# Refining an antibody against a DUF7079 protein

The target was a DUF7079 domain-containing protein from Zooshikellaceae.

Target sequence: MKKQQQEYYEIAWYSISELFLDTELKGLELKFIAKQLLQTPFTESELNEILIYDVAPVCYGNLLATTGVWEGFDKEWLFSEIQNNKSKNQKIFRLKCKLIKCFYGSALQSQWTIVLEKLRNLRSDCSIP

Starting antibody Fv, each chain numbered sequentially: VH: QVQLQQSDAELVKPGASVKISCKASGYTSKFNVIHWAKQKPEQGLEWIGYIVVDFGIAKYNEKFKGKATLTADKSSSTAYMQLNSLTSEDSAVYFCKRVGMPHWGQGTTLTVSS VL: DIQMTQSPASLSVSVGETVTITCRASENVNRRVAWYQQKQGKSPQLLVYAASKLLDGVPSRFSGSGSGTQYSLKINSLQSEDFGSYYCQHSLNGLATFGGGTRLEIK

Folding the sequences together gives this model.
């Protein structure tokens, strides 16, 4: 992976991971996530893939933890775990990711929808002639 | 604010079953997960399991499989723990905790006495 | 399953002393470690989460540290209200295994 492309993935990974913090996210926090994602060239479809297959399988357990992470995941840990998952059998791993999505979907879908709406608006503002 | 209310203390005979409850109020946007722990008098804490109230899905510490059954009522945001075939070893305080809260509930004391 | 080995099981110390309680996990628990204080007859009270993050309202004389498999709770300059029991707990992947506990008694 090229160094520049890896940096974009790391921004997306960390920014999306904040949805899984053991704290309530409000409009300002969701807008901040969208502003971070604005720094990346990813489409909404690509960002959905990153959430489902990269971030959620590493982070969803925080939503089940008795005492979770409230202020932010450790970046080195997050990125290492995502990379470790890429060495697994991808057919089996991606099926697991779809099952995990069924678990967290009702808890996070409205927040993720809001992030994507804010990102869409920010991108539209930049493209207006 | 999320608050926990555990059911009242129970005095039961050996061989019986008991069902204790944990109600979480002040629900957040994240799904409702309730953990349970046991503490015998003057002993340490043991994790029993959790239940995802939203889906009725439970996971257990292997030690408690067959002893404890976790259920939930989504409409009342209440988790239940049933303990079967009670013996004196089941006499303990049982705590619940909701994910997203820093502290455990007040506890339910179970006394198994002949 | 991941085991949490907590030591010491008990300590007899004086007010003003500094103590360290340790927990060793049988596997890397990735800093998903909490420390609780429990007074007799009370529910466990969270002190530290995520290995080193102090819960708001907990006195700064408490601190947590560690990574991988080794974790510690340090109490500087003990106060009379600090006596009681202390438990570590990992919370990795929705599990919640407790250490065996440490009873902190006044000498």

All structures and outcomes were predicted by computer, and none was measured.

## 1. Heavy-chain H35T and G100R, light-chain N30V

This design ranked far worse than the starting antibody, which remained the template. Heavy-chain H35 had hydrogen-bonded to the backbone of target L64 and rested against T66, while light-chain N30 had met target W77. The shorter threonine may have fallen out of reach, or arginine may have crowded the space left by glycine, but the pose was too uncertain to tell.

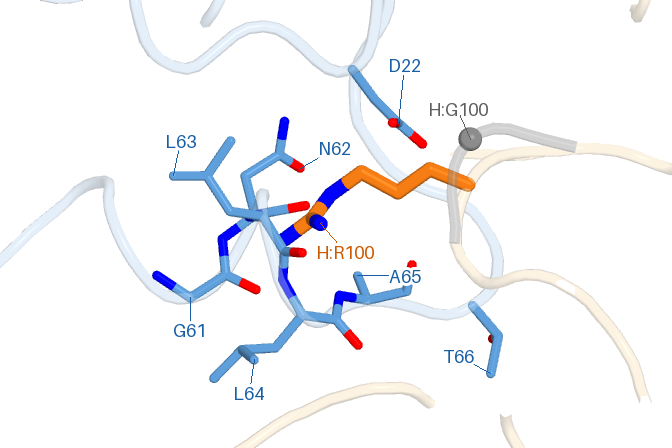
Heavy-chain G100R laid onto the template's pose near target D22 and G61–T66, with the old side chain gray, the new one orange and target residues blue. Dashes in these pictures mark polar contacts in a single prediction; the description keeps to bonds found in a majority of the models.

## 2. Heavy-chain V33I, V52H and G100A

These replacements gave a poorer predicted binder, with no reliable pose. Heavy-chain V33 and V52 had made hydrophobic contact with target L64 and F103, respectively, while heavy-chain G100 had grazed target D22. Each replacement added bulk, which a close fit might not have tolerated.

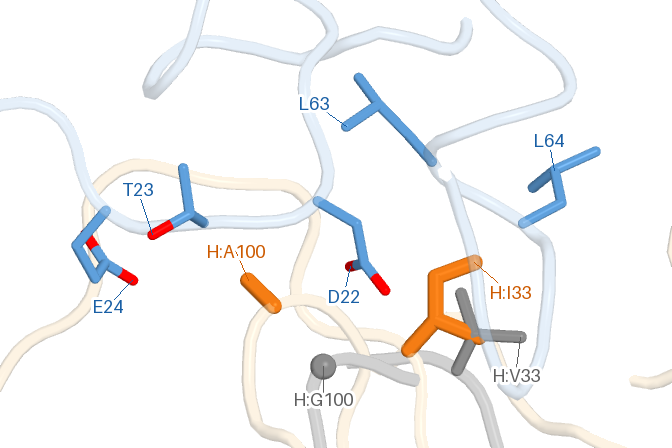
Heavy-chain G100A and V33I near target D22–E24, L63 and L64.

## 3. Heavy-chain F31M and F55Y, light-chain R32F

The design ranked better and became the template. In CDR-L1, F32 kept arginine's contact with target W77 and added V69, plausibly because a phenyl ring suited this nonpolar patch. Heavy-chain M31 held target L63, L64 and F103 but gave up Y104 and A107, and heavy-chain Y55 only brushed F103.

Hydrogen bonds also appeared from the heavy-chain S29 backbone to target E24 and from light-chain Y36 to target T67. No single replacement could be credited.

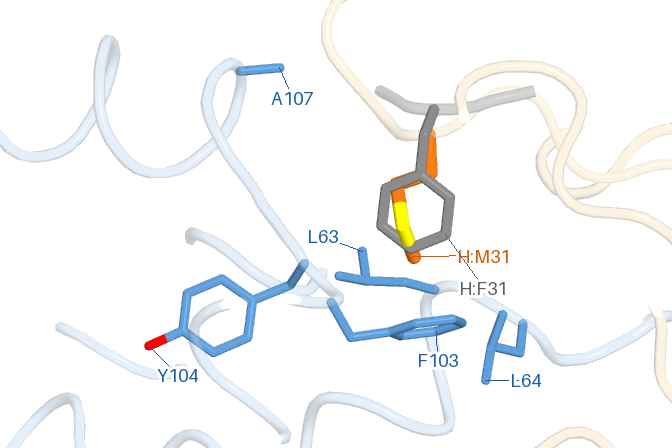
Heavy-chain F31M among target L63, L64, F103, Y104 and A107.

## 4. Heavy-chain K30R and V52W

The pair was predicted to destabilize the complex. In CDR-H1, K30 had donated hydrogen bonds to the backbone of target L19 and L21, whereas arginine found no lasting partner, perhaps because its broad tip fitted less well. Heavy-chain W52 reached target L64, but heavy-chain M31 lost its own contact there.

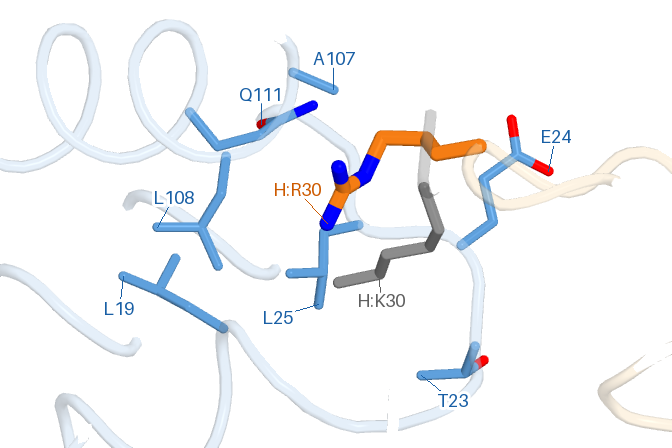
Heavy-chain K30R near target L19, E24, L25 and Q111.

## 5. Heavy-chain T28R, light-chain A34L and G94I

This combination was a far poorer predicted binder. Heavy-chain R28 traded a hydrogen bond to target E24 for a salt bridge with D22, and light-chain I94 settled against target Y60, G61 and L64. Light-chain L34 still touched target T67, but nearby light-chain Y36 lost its bond to that threonine. Leucine may have crowded the site, though the contacts did not explain so large a decline.

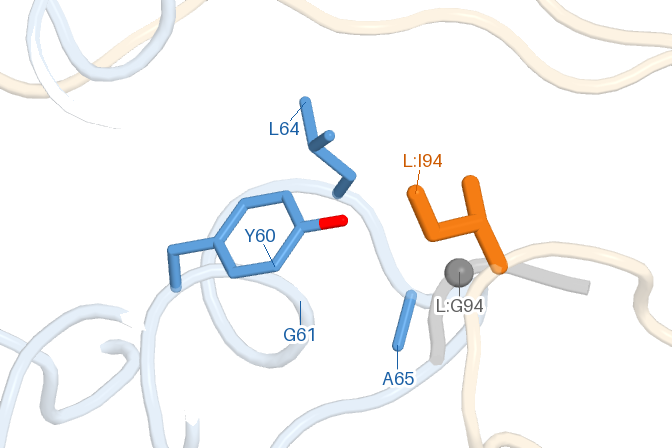
Light-chain G94I beside target Y60, G61, L64 and A65.

## 6. Heavy-chain T28S and G100K

Together these ranked worse than the template. In CDR-H3, K100 formed a salt bridge with target D22, while heavy-chain S28 lost threonine's hydrogen bond to target E24. Every design replacing heavy-chain G100 had fared worse, suggesting that the loop needed glycine's small size or backbone freedom, although other replacements were always present.

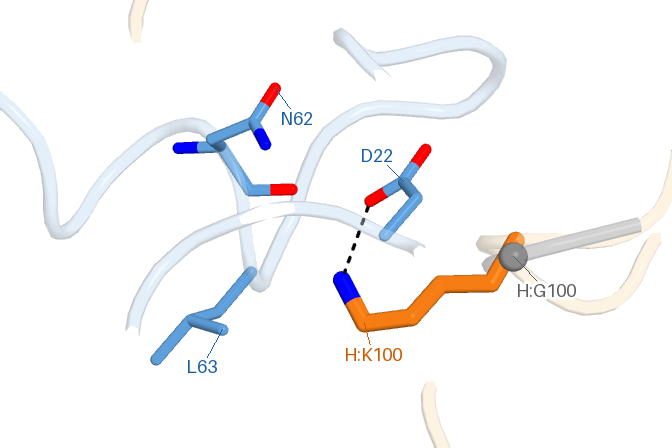
Heavy-chain G100K near target D22, N62 and L63.

## 7. Heavy-chain Y27F and T28V, light-chain F32Y

The result was a poorer predicted binder. Both heavy-chain replacements removed hydroxyl groups, and CDR-H1 lost the hydrogen bonds from T28 and the S29 backbone to target E24. Light-chain Y32 kept target W77 but exchanged V69 for N62 and A65, a shift that may have accommodated its polar tip.

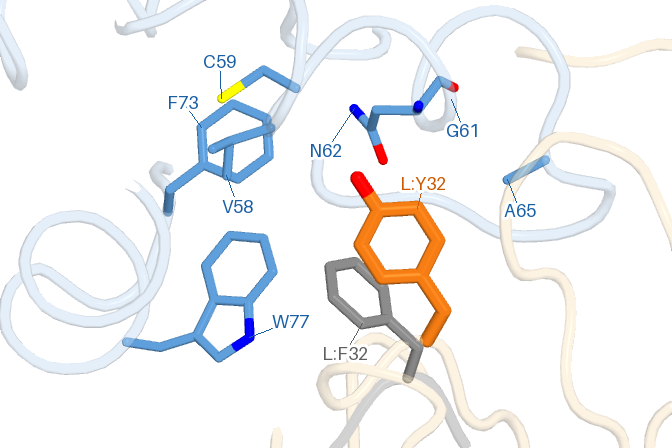
Light-chain F32Y near target N62, A65, F73 and W77.

## 8. Heavy-chain V33F and V99A

These replacements were predicted to destabilize the complex greatly, and the antibody could not be placed reliably. Both valines had lain against target L64. Enlarging one and shrinking the other probably spoiled the hydrophobic pocket around that leucine.

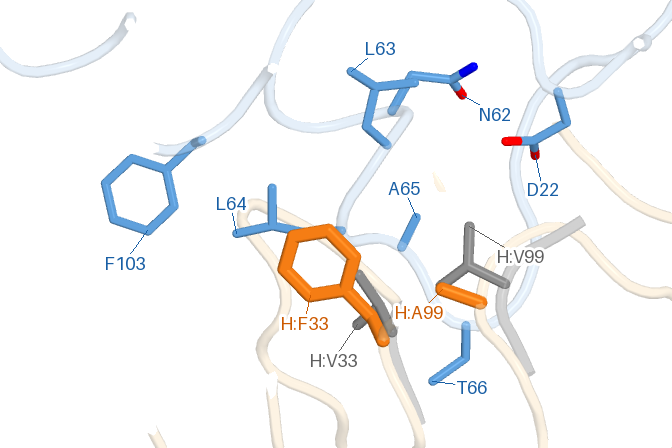
Heavy-chain V99A and V33F around target L63, L64, A65 and F103.

## 9. Heavy-chain V52A and I57V

With these CDR-H2 replacements, the design ranked worse. Heavy-chain I57 had leaned on target F103, and heavy-chain V52 had lightly touched target L64 and F103. Neither shorter side chain kept a consistent contact, and heavy-chain V33 also lost target L64, suggesting that the patch was underfilled.

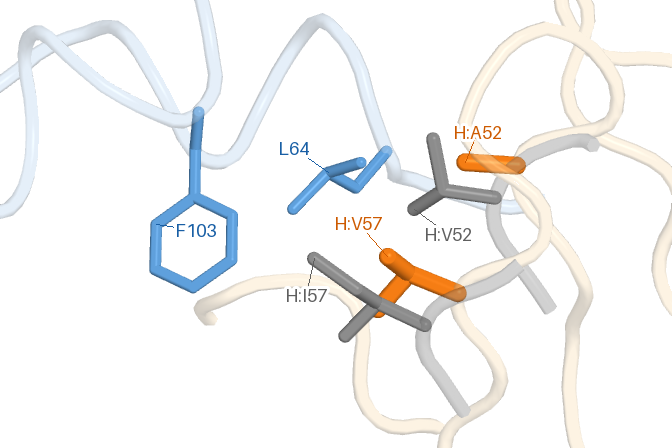
Heavy-chain I57V and V52A near target L64 and F103.

## 10. Heavy-chain T28S, light-chain Y49I and L55I

This design ranked about level with the template, which was kept. Heavy-chain S28 preserved the hydrogen bond to target E24 this time. Both light-chain isoleucines maintained contact with target W70, and I49 added target T67 while giving up tyrosine's bond to E71. The tryptophan apparently accepted either aromatic or aliphatic neighbors.

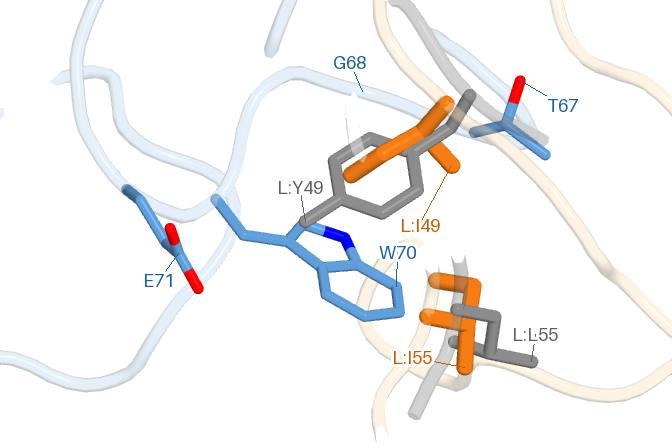
Light-chain Y49I and L55I near target T67, W70 and E71.

## 11. Heavy-chain Y50F, light-chain F32P

The two replacements made a poorer predicted binder. Heavy-chain F50 met target L64 as tyrosine had, but light-chain P32 lost target V69 and W77. Proline's short reach and constrained backbone seemed the likelier cause. Light-chain S91 also moved its hydrogen bond from the backbone of target T67 to that of T66.

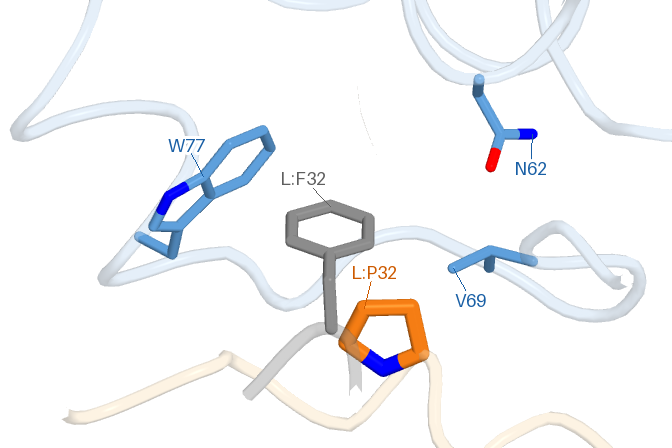
Light-chain F32P near target N62, V69 and W77.

## 12. Heavy-chain I57T, light-chain N30E and S91I

This design ranked far worse and yielded no dependable pose. Isoleucine lacked the hydroxyl through which light-chain S91 had bonded to the backbone of target T67. The other replacements put a polar group where target F103 had rested and a charge where W77 had, so any of them could have contributed.

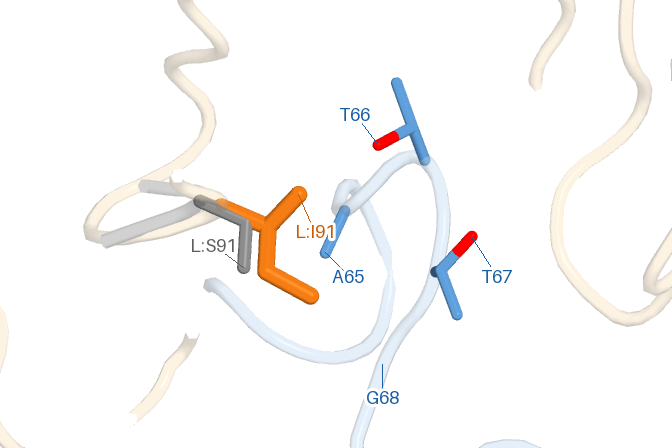
Light-chain S91I beside target A65, T66, T67 and G68.

## 13. Light-chain K53F and G94Q

The pair was predicted to stabilize the complex, and the design became the template. In CDR-L3, Q94 hydrogen-bonded to target Y60 and lay against L64, which glycine had only skimmed. Isoleucine had also reached these residues in design 5, but its side chain could not hydrogen-bond. Light-chain F53 made no persistent contact, so glutamine was the more plausible, though unproven, source of the gain.

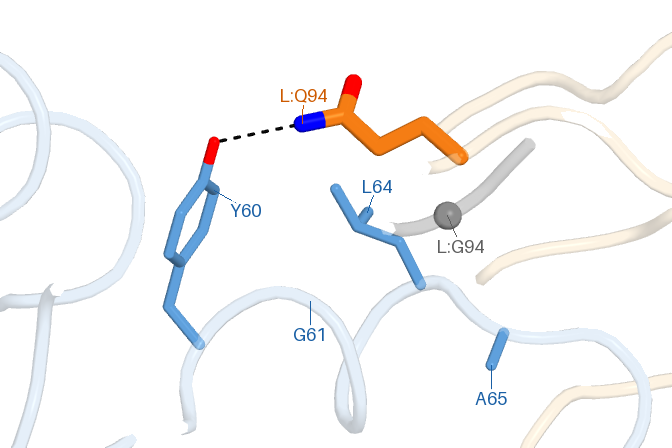
Light-chain G94Q beside target Y60, G61, L64 and A65.

## 14. Heavy-chain S29I, light-chain A34P and F53K

This design was a better predicted binder and was carried forward. The restored light-chain K53 formed a salt bridge with target E71. Light-chain P34 kept contact with target T67 and, unlike the bulkier leucine, left light-chain Y36's bond intact.

Heavy-chain I29 merely grazed target A107, giving up serine's hydrogen bonds to target E24 and Q111. Heavy-chain T28 also released target E24, while heavy-chain K30 regained target L63. The E24 bonds thus appeared dispensable in this combination.

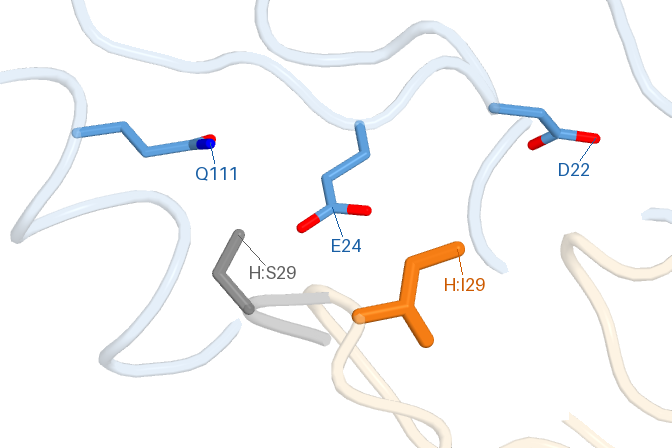
Heavy-chain S29I near target D22, E24 and Q111.

## What the predictions favored

Design 14 was the best, ranking far better than the start, with moderate confidence in its predicted interface. It carried heavy-chain S29I, F31M and F55Y and light-chain R32F, A34P and G94Q.

Final sequence: VH: QVQLQQSDAELVKPGASVKISCKASGYTIKMNVIHWAKQKPEQGLEWIGYIVVDYGIAKYNEKFKGKATLTADKSSSTAYMQLNSLTSEDSAVYFCKRVGMPHWGQGTTLTVSS VL: DIQMTQSPASLSVSVGETVTITCRASENVNRFVPWYQQKQGKSPQLLVYAASKLLDGVPSRFSGSGSGTQYSLKINSLQSEDFGSYYCQHSLNQLATFGGGTRLEIK

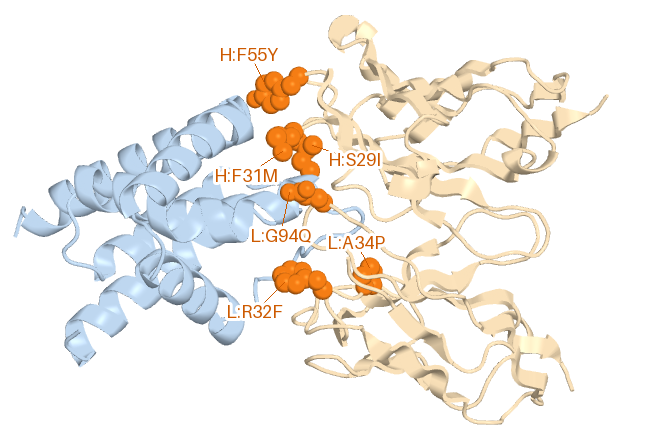
The final complex, with the target pale blue, the antibody pale orange and side chains that differ from the start as orange spheres.

The predictions favored closely fitted hydrophobic side chains around target L63, L64 and F103, supplied by heavy-chain M31, V33, Y50, Y55, I57 and V99. Target V69, F73 and W77 suited light-chain F32, while target W70 accepted varied nonpolar partners at light-chain positions 49 and 55.

Polar side chains anchored the target's loops: heavy-chain K30 at the backbone of L19 and L21, heavy-chain H35 at that of L64, heavy-chain K97 and light-chain Q89 at T66, and light-chain Y36 and S91 at T67. Light-chain K53 complemented the charge of target E71.

Although replacements were never tested singly, the predictions argued against resizing the valines around target L64, shortening heavy-chain I57, replacing heavy-chain G100 or disturbing the anchors at heavy-chain K30 and H35 and light-chain S91. New salt bridges to target D22 were not enough to improve a design.